The target is a bacterial cysteine hydrolase, or possibly one domain of it.

Target sequence: MNLDPRKTAVLGLDLQQGIFGFVPGAAACVPAAARAFDAARKAGARVLHVGLGFEPGYPEISPRHPRFSMLKERGVFLKGSDSVKFHPDVFRPGETVVYKHRVSAFAGNSLHMILRAQGVENLVLFGIATSGIVLSTLRAASDLDFRCVVVKDACYDADPEVHRVLTEKVFAAQAEVVAADALAAAFRPD

Starting minibinder, 63 residues: SKEQERGLNALKFFQKINAEQLTSNPELYESYKKEMIRLYPAVFEDYPDSEEGFDEIFEEVLK

A model of the two together, with the target as the first chain:
Amino acid sequence: MNLDPRKTAVLGLDLQQGIFGFVPGAAACVPAAARAFDAARKAGARVLHVGLGFEPGYPEISPRHPRFSMLKERGVFLKGSDSVKFHPDVFRPGETVVYKHRVSAFAGNSLHMILRAQGVENLVLFGIATSGIVLSTLRAASDLDFRCVVVKDACYDADPEVHRVLTEKVFAAQAEVVAADALAAAFRPD
Amino acid sequence: SKEQERGLNALKFFQKINAEQLTSNPELYESYKKEMIRLYPAVFEDYPDSEEGFDEIFEEVLK
């Protein structure tokens, strides 16, 4: 596997304080996520952090979507609050943040525009949950003609069988699936 | 503070929706507690012992 760092973005998905609150046990993926980000930084690949973040009054939330409406009621993922902050072990100040407002990282934001403007061809994906944002983002990215890599040990799902099936049997149709420790050797010029 | 109040409300909510899992799995409870203390430090500024503070908040959530 060969990833030109100048054409590669590494996307951490929903690695936010609020998500670790919602999903006990998810912090287990953080060491691998940190290693994946460190490999990207050392190679000069782009690092982006994607997560939930809503404006005051939650204008991005449709009343037709009951799962997101609960976030408004509880006041979580308000921009500027602790719940939107990215885990301190993976985030470095100055790195690009993109907020999303649905499940997919591409939903209702500038992510696709940013990636194209930066000449990105390869996406390295990981985060919480494997069956949520990771799956939805992989499907969208593949349909947008990105070459996708999933870092399986930097993903977490509350159901370990769901995680196993996705990482072992489903993602390979649209991605290379690797462990975080394999990523550094993959970063080489085309 | 507003930050402390928002953090406490969020923590109570997270504890409540996960209460069954956290009460039935002591190892998960301990790891979750340590992580939440690290991620929400403002909530625990007024507690001399943050782990006892987390336990007290959870006990109230279970009532």

The site spans target helix and loop residues in two stretches, Q17 to A27 and M70 to D89, which the binder meets with two helices and a loop. Every structure and effect described here comes from a computed prediction of the interface, not from measurement.

## Trial 1: F14L

Problem: Binder F14, in the first helix, rests against target G18, G21, F22 and V76. Does F14L leave binding intact?

Solution: Yes, predicted binding is essentially untouched, and the starting sequence remains the working design. Leucine reaches only target G21 and F22, which suggests that a smaller hydrophobic group can suffice.

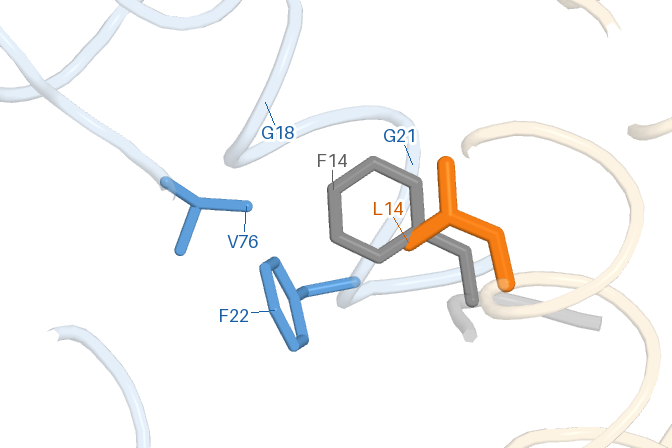
F14L near target G18, G21, F22 and V76, with the old side chain gray, the new one orange and target residues blue. Only one of the repeated predictions is pictured each time, with dashes for its possible hydrogen bonds; the discussion ignores those that don't recur across predictions.

## Trial 2: Y32F

Problem: Binder Y32, in the second helix, touches target G21 and P24 and hydrogen-bonds to the G21 backbone. Does Y32F reduce affinity?

Solution: Yes, predicted affinity falls sharply. Phenylalanine keeps the packing but lacks the hydroxyl, so the lost hydrogen bond is the likely cause.

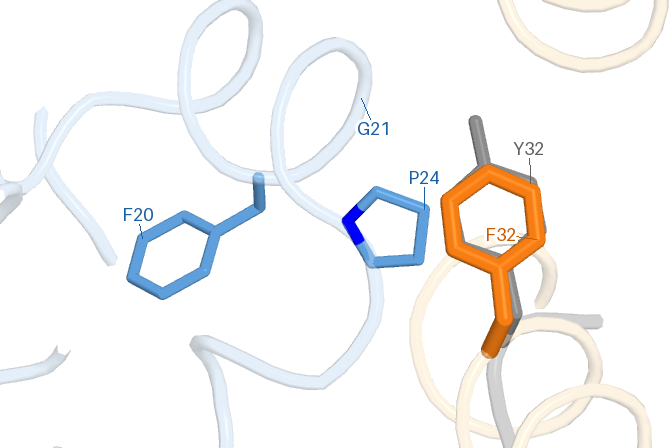
Y32F near target F20, G21 and P24.

## Trial 3: Y40H

Problem: Binder loop residue Y40 lies against target Q17 and D82. Does Y40H, at best estimate, strengthen, weaken or preserve binding?

Solution: It preserves predicted binding but is not kept. Histidine only grazes target Q17, and binder L39 loses its backbone hydrogen bond to that residue. The contacts do not explain the tolerance.

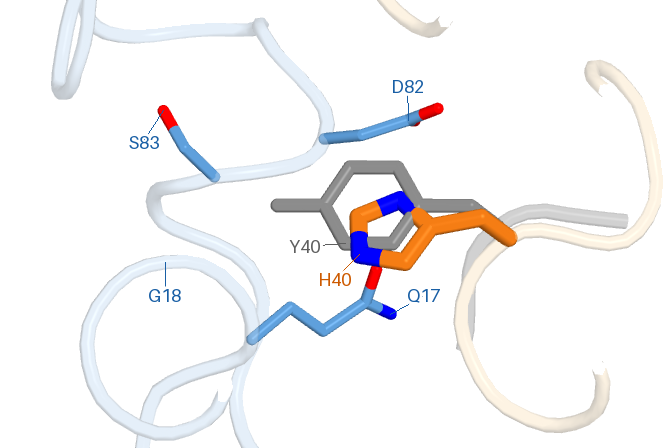
Y40H near target Q17, D82 and S83.

## Trial 4: N18Y

Problem: Binder N18, in the first helix, hydrogen-bonds to the backbone of target G21 and F22 and touches P24. Is it true that N18Y leaves binding unaffected?

Solution: No, modelled binding drops steeply. Tyrosine touches target F22 and P24 and keeps only the hydrogen bond to F22, while binder L22 loses its P24 contact. The missing bond and added bulk probably both matter.

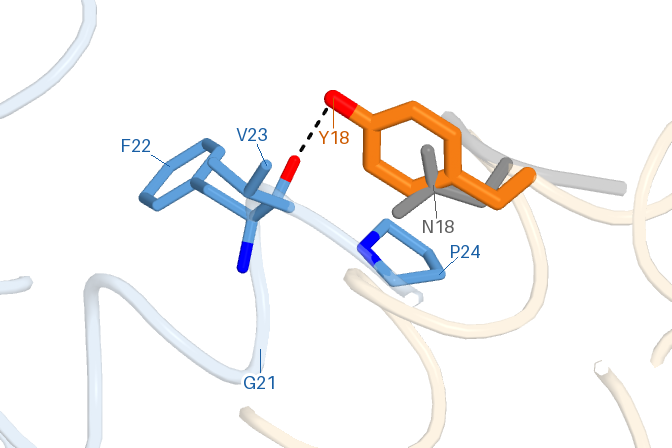
N18Y near target G21, F22 and P24.

## Trial 5: F14Q

Problem: Binder F14 covers target G18, G21, F22 and V76. Is the F14Q variant a weaker or stronger partner?

Solution: Much weaker, by prediction. Its placement is too uncertain to assign contacts, but a polar amide presumably suits this nonpolar patch poorly.

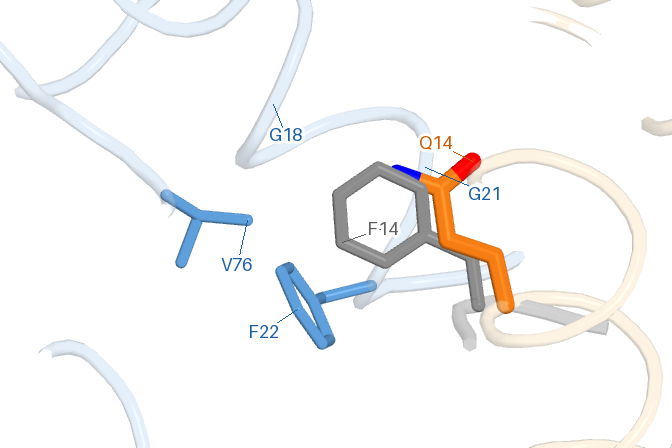
F14Q with target G18, G21, F22 and V76.

## Trial 6: L39H

Problem: Binder L39, ending the second helix, touches target Q17, F20 and P88, and its backbone hydrogen-bonds to Q17. Does L39H leave binding intact?

Solution: No, it severely impairs predicted binding. Histidine meets target Q17 and H87 but loses F20, P88 and the hydrogen bond. It is probably too polar for this spot.

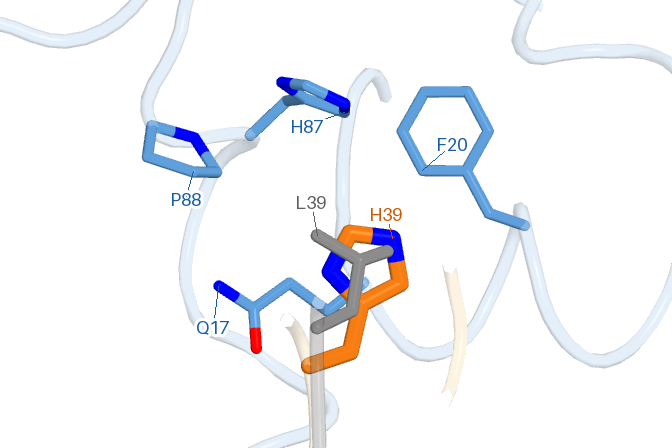
L39H near target Q17, F20, H87 and P88.

## Trial 7: Y40F

Problem: Binder Y40 contacts target Q17 and D82. Does Y40F reduce affinity?

Solution: No, predicted affinity increases, and Y40F enters the working design. Phenylalanine keeps both contacts and adds target S83, while binder E3 gains packing and a hydrogen bond with the backbone at target D82. Without its hydroxyl, the ring may settle more snugly.

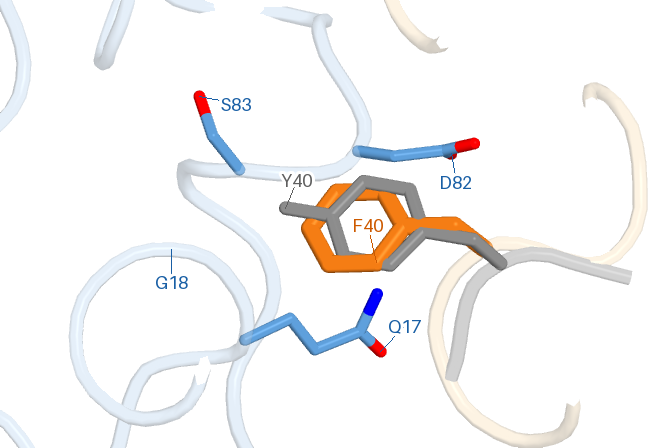
Y40F near target Q17, D82 and S83.

## Trial 8: F40L

Problem: Binder F40 now touches target Q17, D82 and S83. Is F40L expected to strengthen, weaken or preserve binding?

Solution: It weakens binding, by this estimate. Leucine merely brushes target Q17 and D82, and binder L39 loses its hydrogen bond to Q17. Leucine probably lacks the ring's reach.

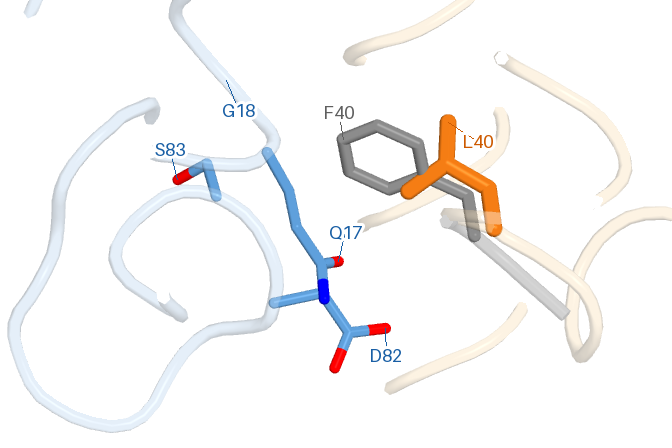
F40L near target Q17, D82 and S83.

## Trial 9: A42G

Problem: Binder loop residue A42 makes no lasting contact with the target. Is it true that A42G leaves binding unaffected?

Solution: Yes, predicted binding is essentially unaffected, and alanine stays. Glycine makes no lasting contact either, so the methyl group seems dispensable.

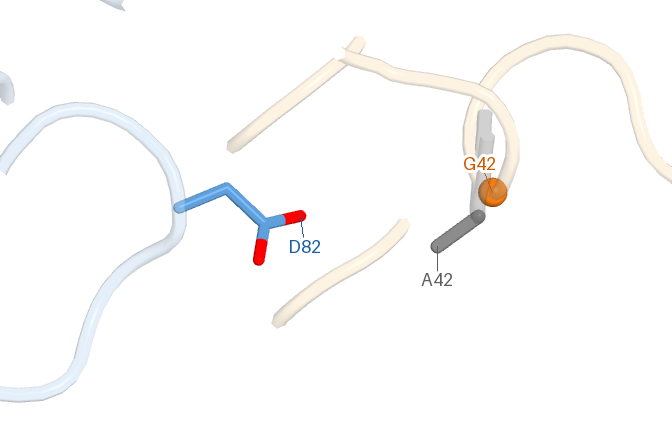
A42G with target D82.

## Trial 10: L39F

Problem: In the working design, binder L39 sits among target Q17, F20, H87 and P88. Is the L39F variant a weaker or stronger partner?

Solution: Stronger, by prediction, so L39F joins Y40F in the working design. Phenylalanine keeps the same neighbours and the backbone hydrogen bond, probably filling the space better. Binder R6 and R38 gain contacts with target L78 and P88 respectively, while binder E35 loses target A27 and H87.

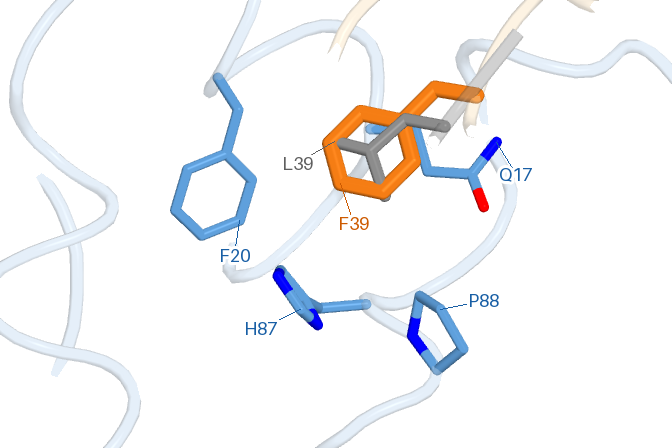
L39F near target Q17, F20, H87 and P88.

## Trial 11: F14Y

Problem: Binder F14 still meets target G18, G21, F22 and V76. Does F14Y leave binding intact?

Solution: No, it impairs predicted binding. Tyrosine touches the same residues, but its hydroxyl gains no hydrogen bond to the target and may be costly to bury.

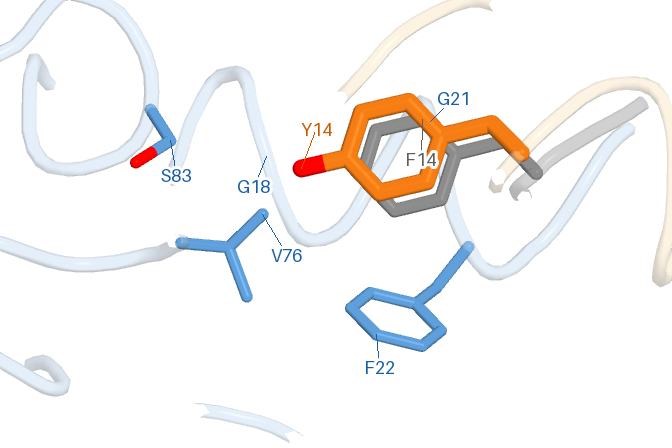
F14Y near target G18, G21, F22 and V76.

## Trial 12: I17T

Problem: Binder I17, in the first helix, leans on target F22. Does I17T reduce affinity?

Solution: Yes, computed affinity decreases. Threonine makes no consistent contact, probably being too short and polar to cover that aromatic ring.

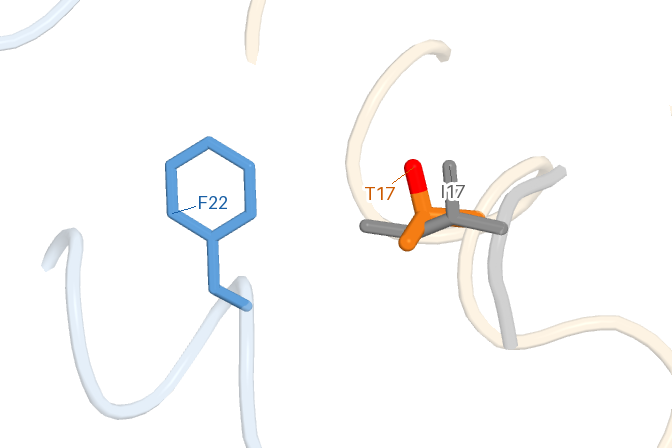
I17T with target F22.

## Trial 13: F14R

Problem: Binder F14 lies across target G18, G21, F22 and V76. Does F14R, at best estimate, strengthen, weaken or preserve binding?

Solution: It greatly weakens predicted binding. Arginine retains only target G21, and binder E3 loses its hydrogen bond to target D82. A charge likely fits this nonpolar patch badly.

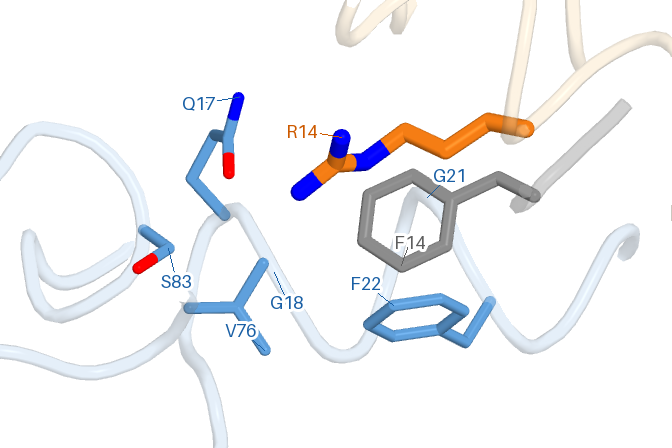
F14R near target G18, G21, F22 and V76.

## Trial 14: Y32W

Problem: Binder Y32 touches target G21 and P24, hydrogen-bonding to the G21 backbone. Is it true that Y32W leaves binding unaffected?

Solution: Yes, modelled binding is about the same, and tyrosine stays. Tryptophan keeps the packing and hydrogen-bonds to the backbone of target F20 instead. Together with Y32F, this suggests that the ring needs a hydrogen-bond donor.

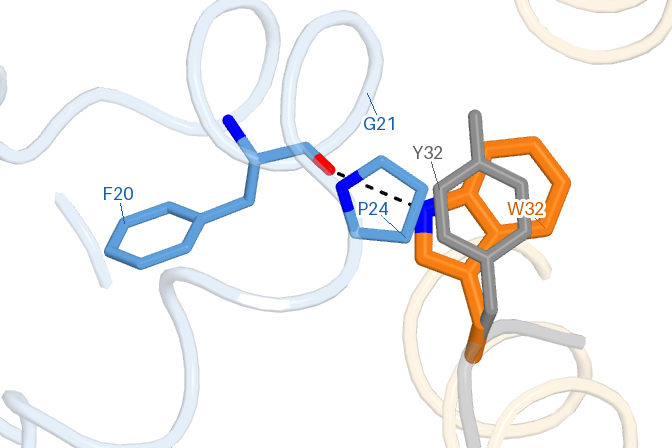
Y32W near target F20, G21 and P24.

## Trial 15: F40Q

Problem: In the working design, binder F40 rests on target D82 and S83. Is the F40Q variant a weaker or stronger partner?

Solution: Far weaker, by prediction. Glutamine holds no stable contact, and binder E3 loses its grip on target S81 and its hydrogen bond to D82. A flexible polar chain apparently cannot replace the flat ring.

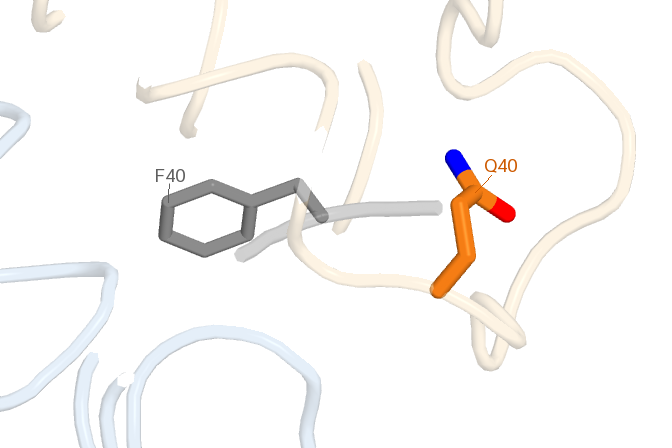
F40Q, with the old binder laid onto the new pose and no target residue close enough to draw.

## Trial 16: L22F

Problem: Binder L22, in the first helix, touches target P24. Does L22F leave binding intact?

Solution: No, predicted binding suffers greatly. Phenylalanine still touches target P24, so the contacts do not explain the loss.

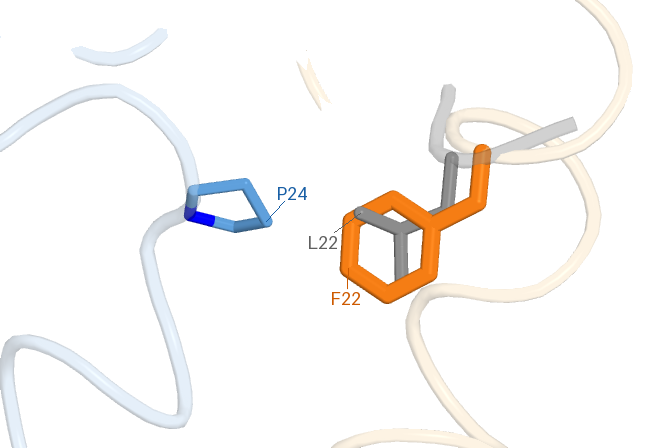
L22F near target P24.

## Trial 17: P41N

Problem: Binder loop residue P41 only skims target D82. Does P41N reduce affinity?

Solution: Yes, predicted affinity drops sharply. Asparagine makes no lasting contact, and binder E3 loses packing on target S81 and D82, along with its hydrogen bond. Proline's rigidity may hold the loop in a useful shape.

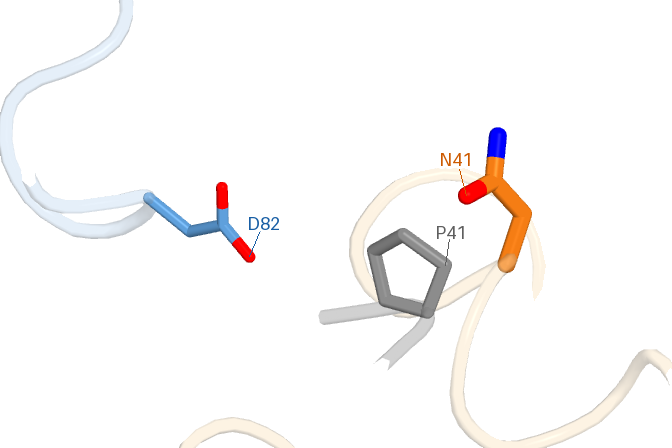
P41N with target D82.

## The resulting design

The best design carries L39F/Y40F and is predicted to bind far better than the start, with a confidently modelled interface.

Final sequence: SKEQERGLNALKFFQKINAEQLTSNPELYESYKKEMIRFFPAVFEDYPDSEEGFDEIFEEVLK

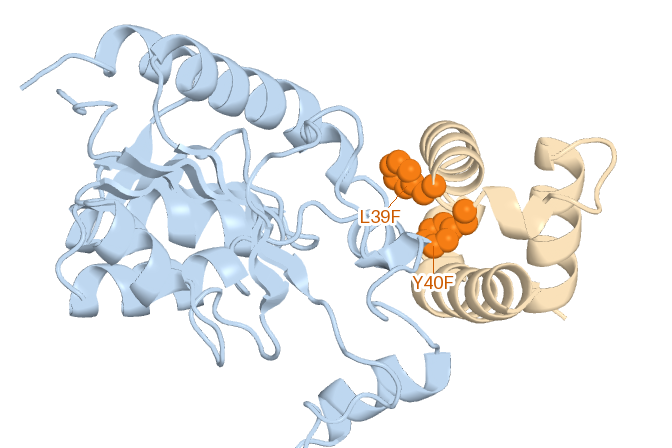
The whole final complex, with the target pale blue, the binder pale orange and the L39F/Y40F side chains as orange spheres.

The predictions favor hydrophobic cover around target F22, supplied by binder F13, F14 and I17. Position 14 accepts phenylalanine or leucine, whereas tyrosine and especially glutamine or arginine fare worse, as does threonine at 17. They also favor hydrogen-bond donors facing the target backbone from F20 to F22: a compact asparagine at binder position 18, and tyrosine or tryptophan at 32.

At binder positions 39 and 40, phenylalanine is the best residue tried, the first lying among target Q17, F20, H87 and P88 and the second against D82 and S83. The predictions argue against histidine at 39, leucine or glutamine at 40, bulky rings at binder positions 18 and 22, and giving up the proline at 41 for asparagine.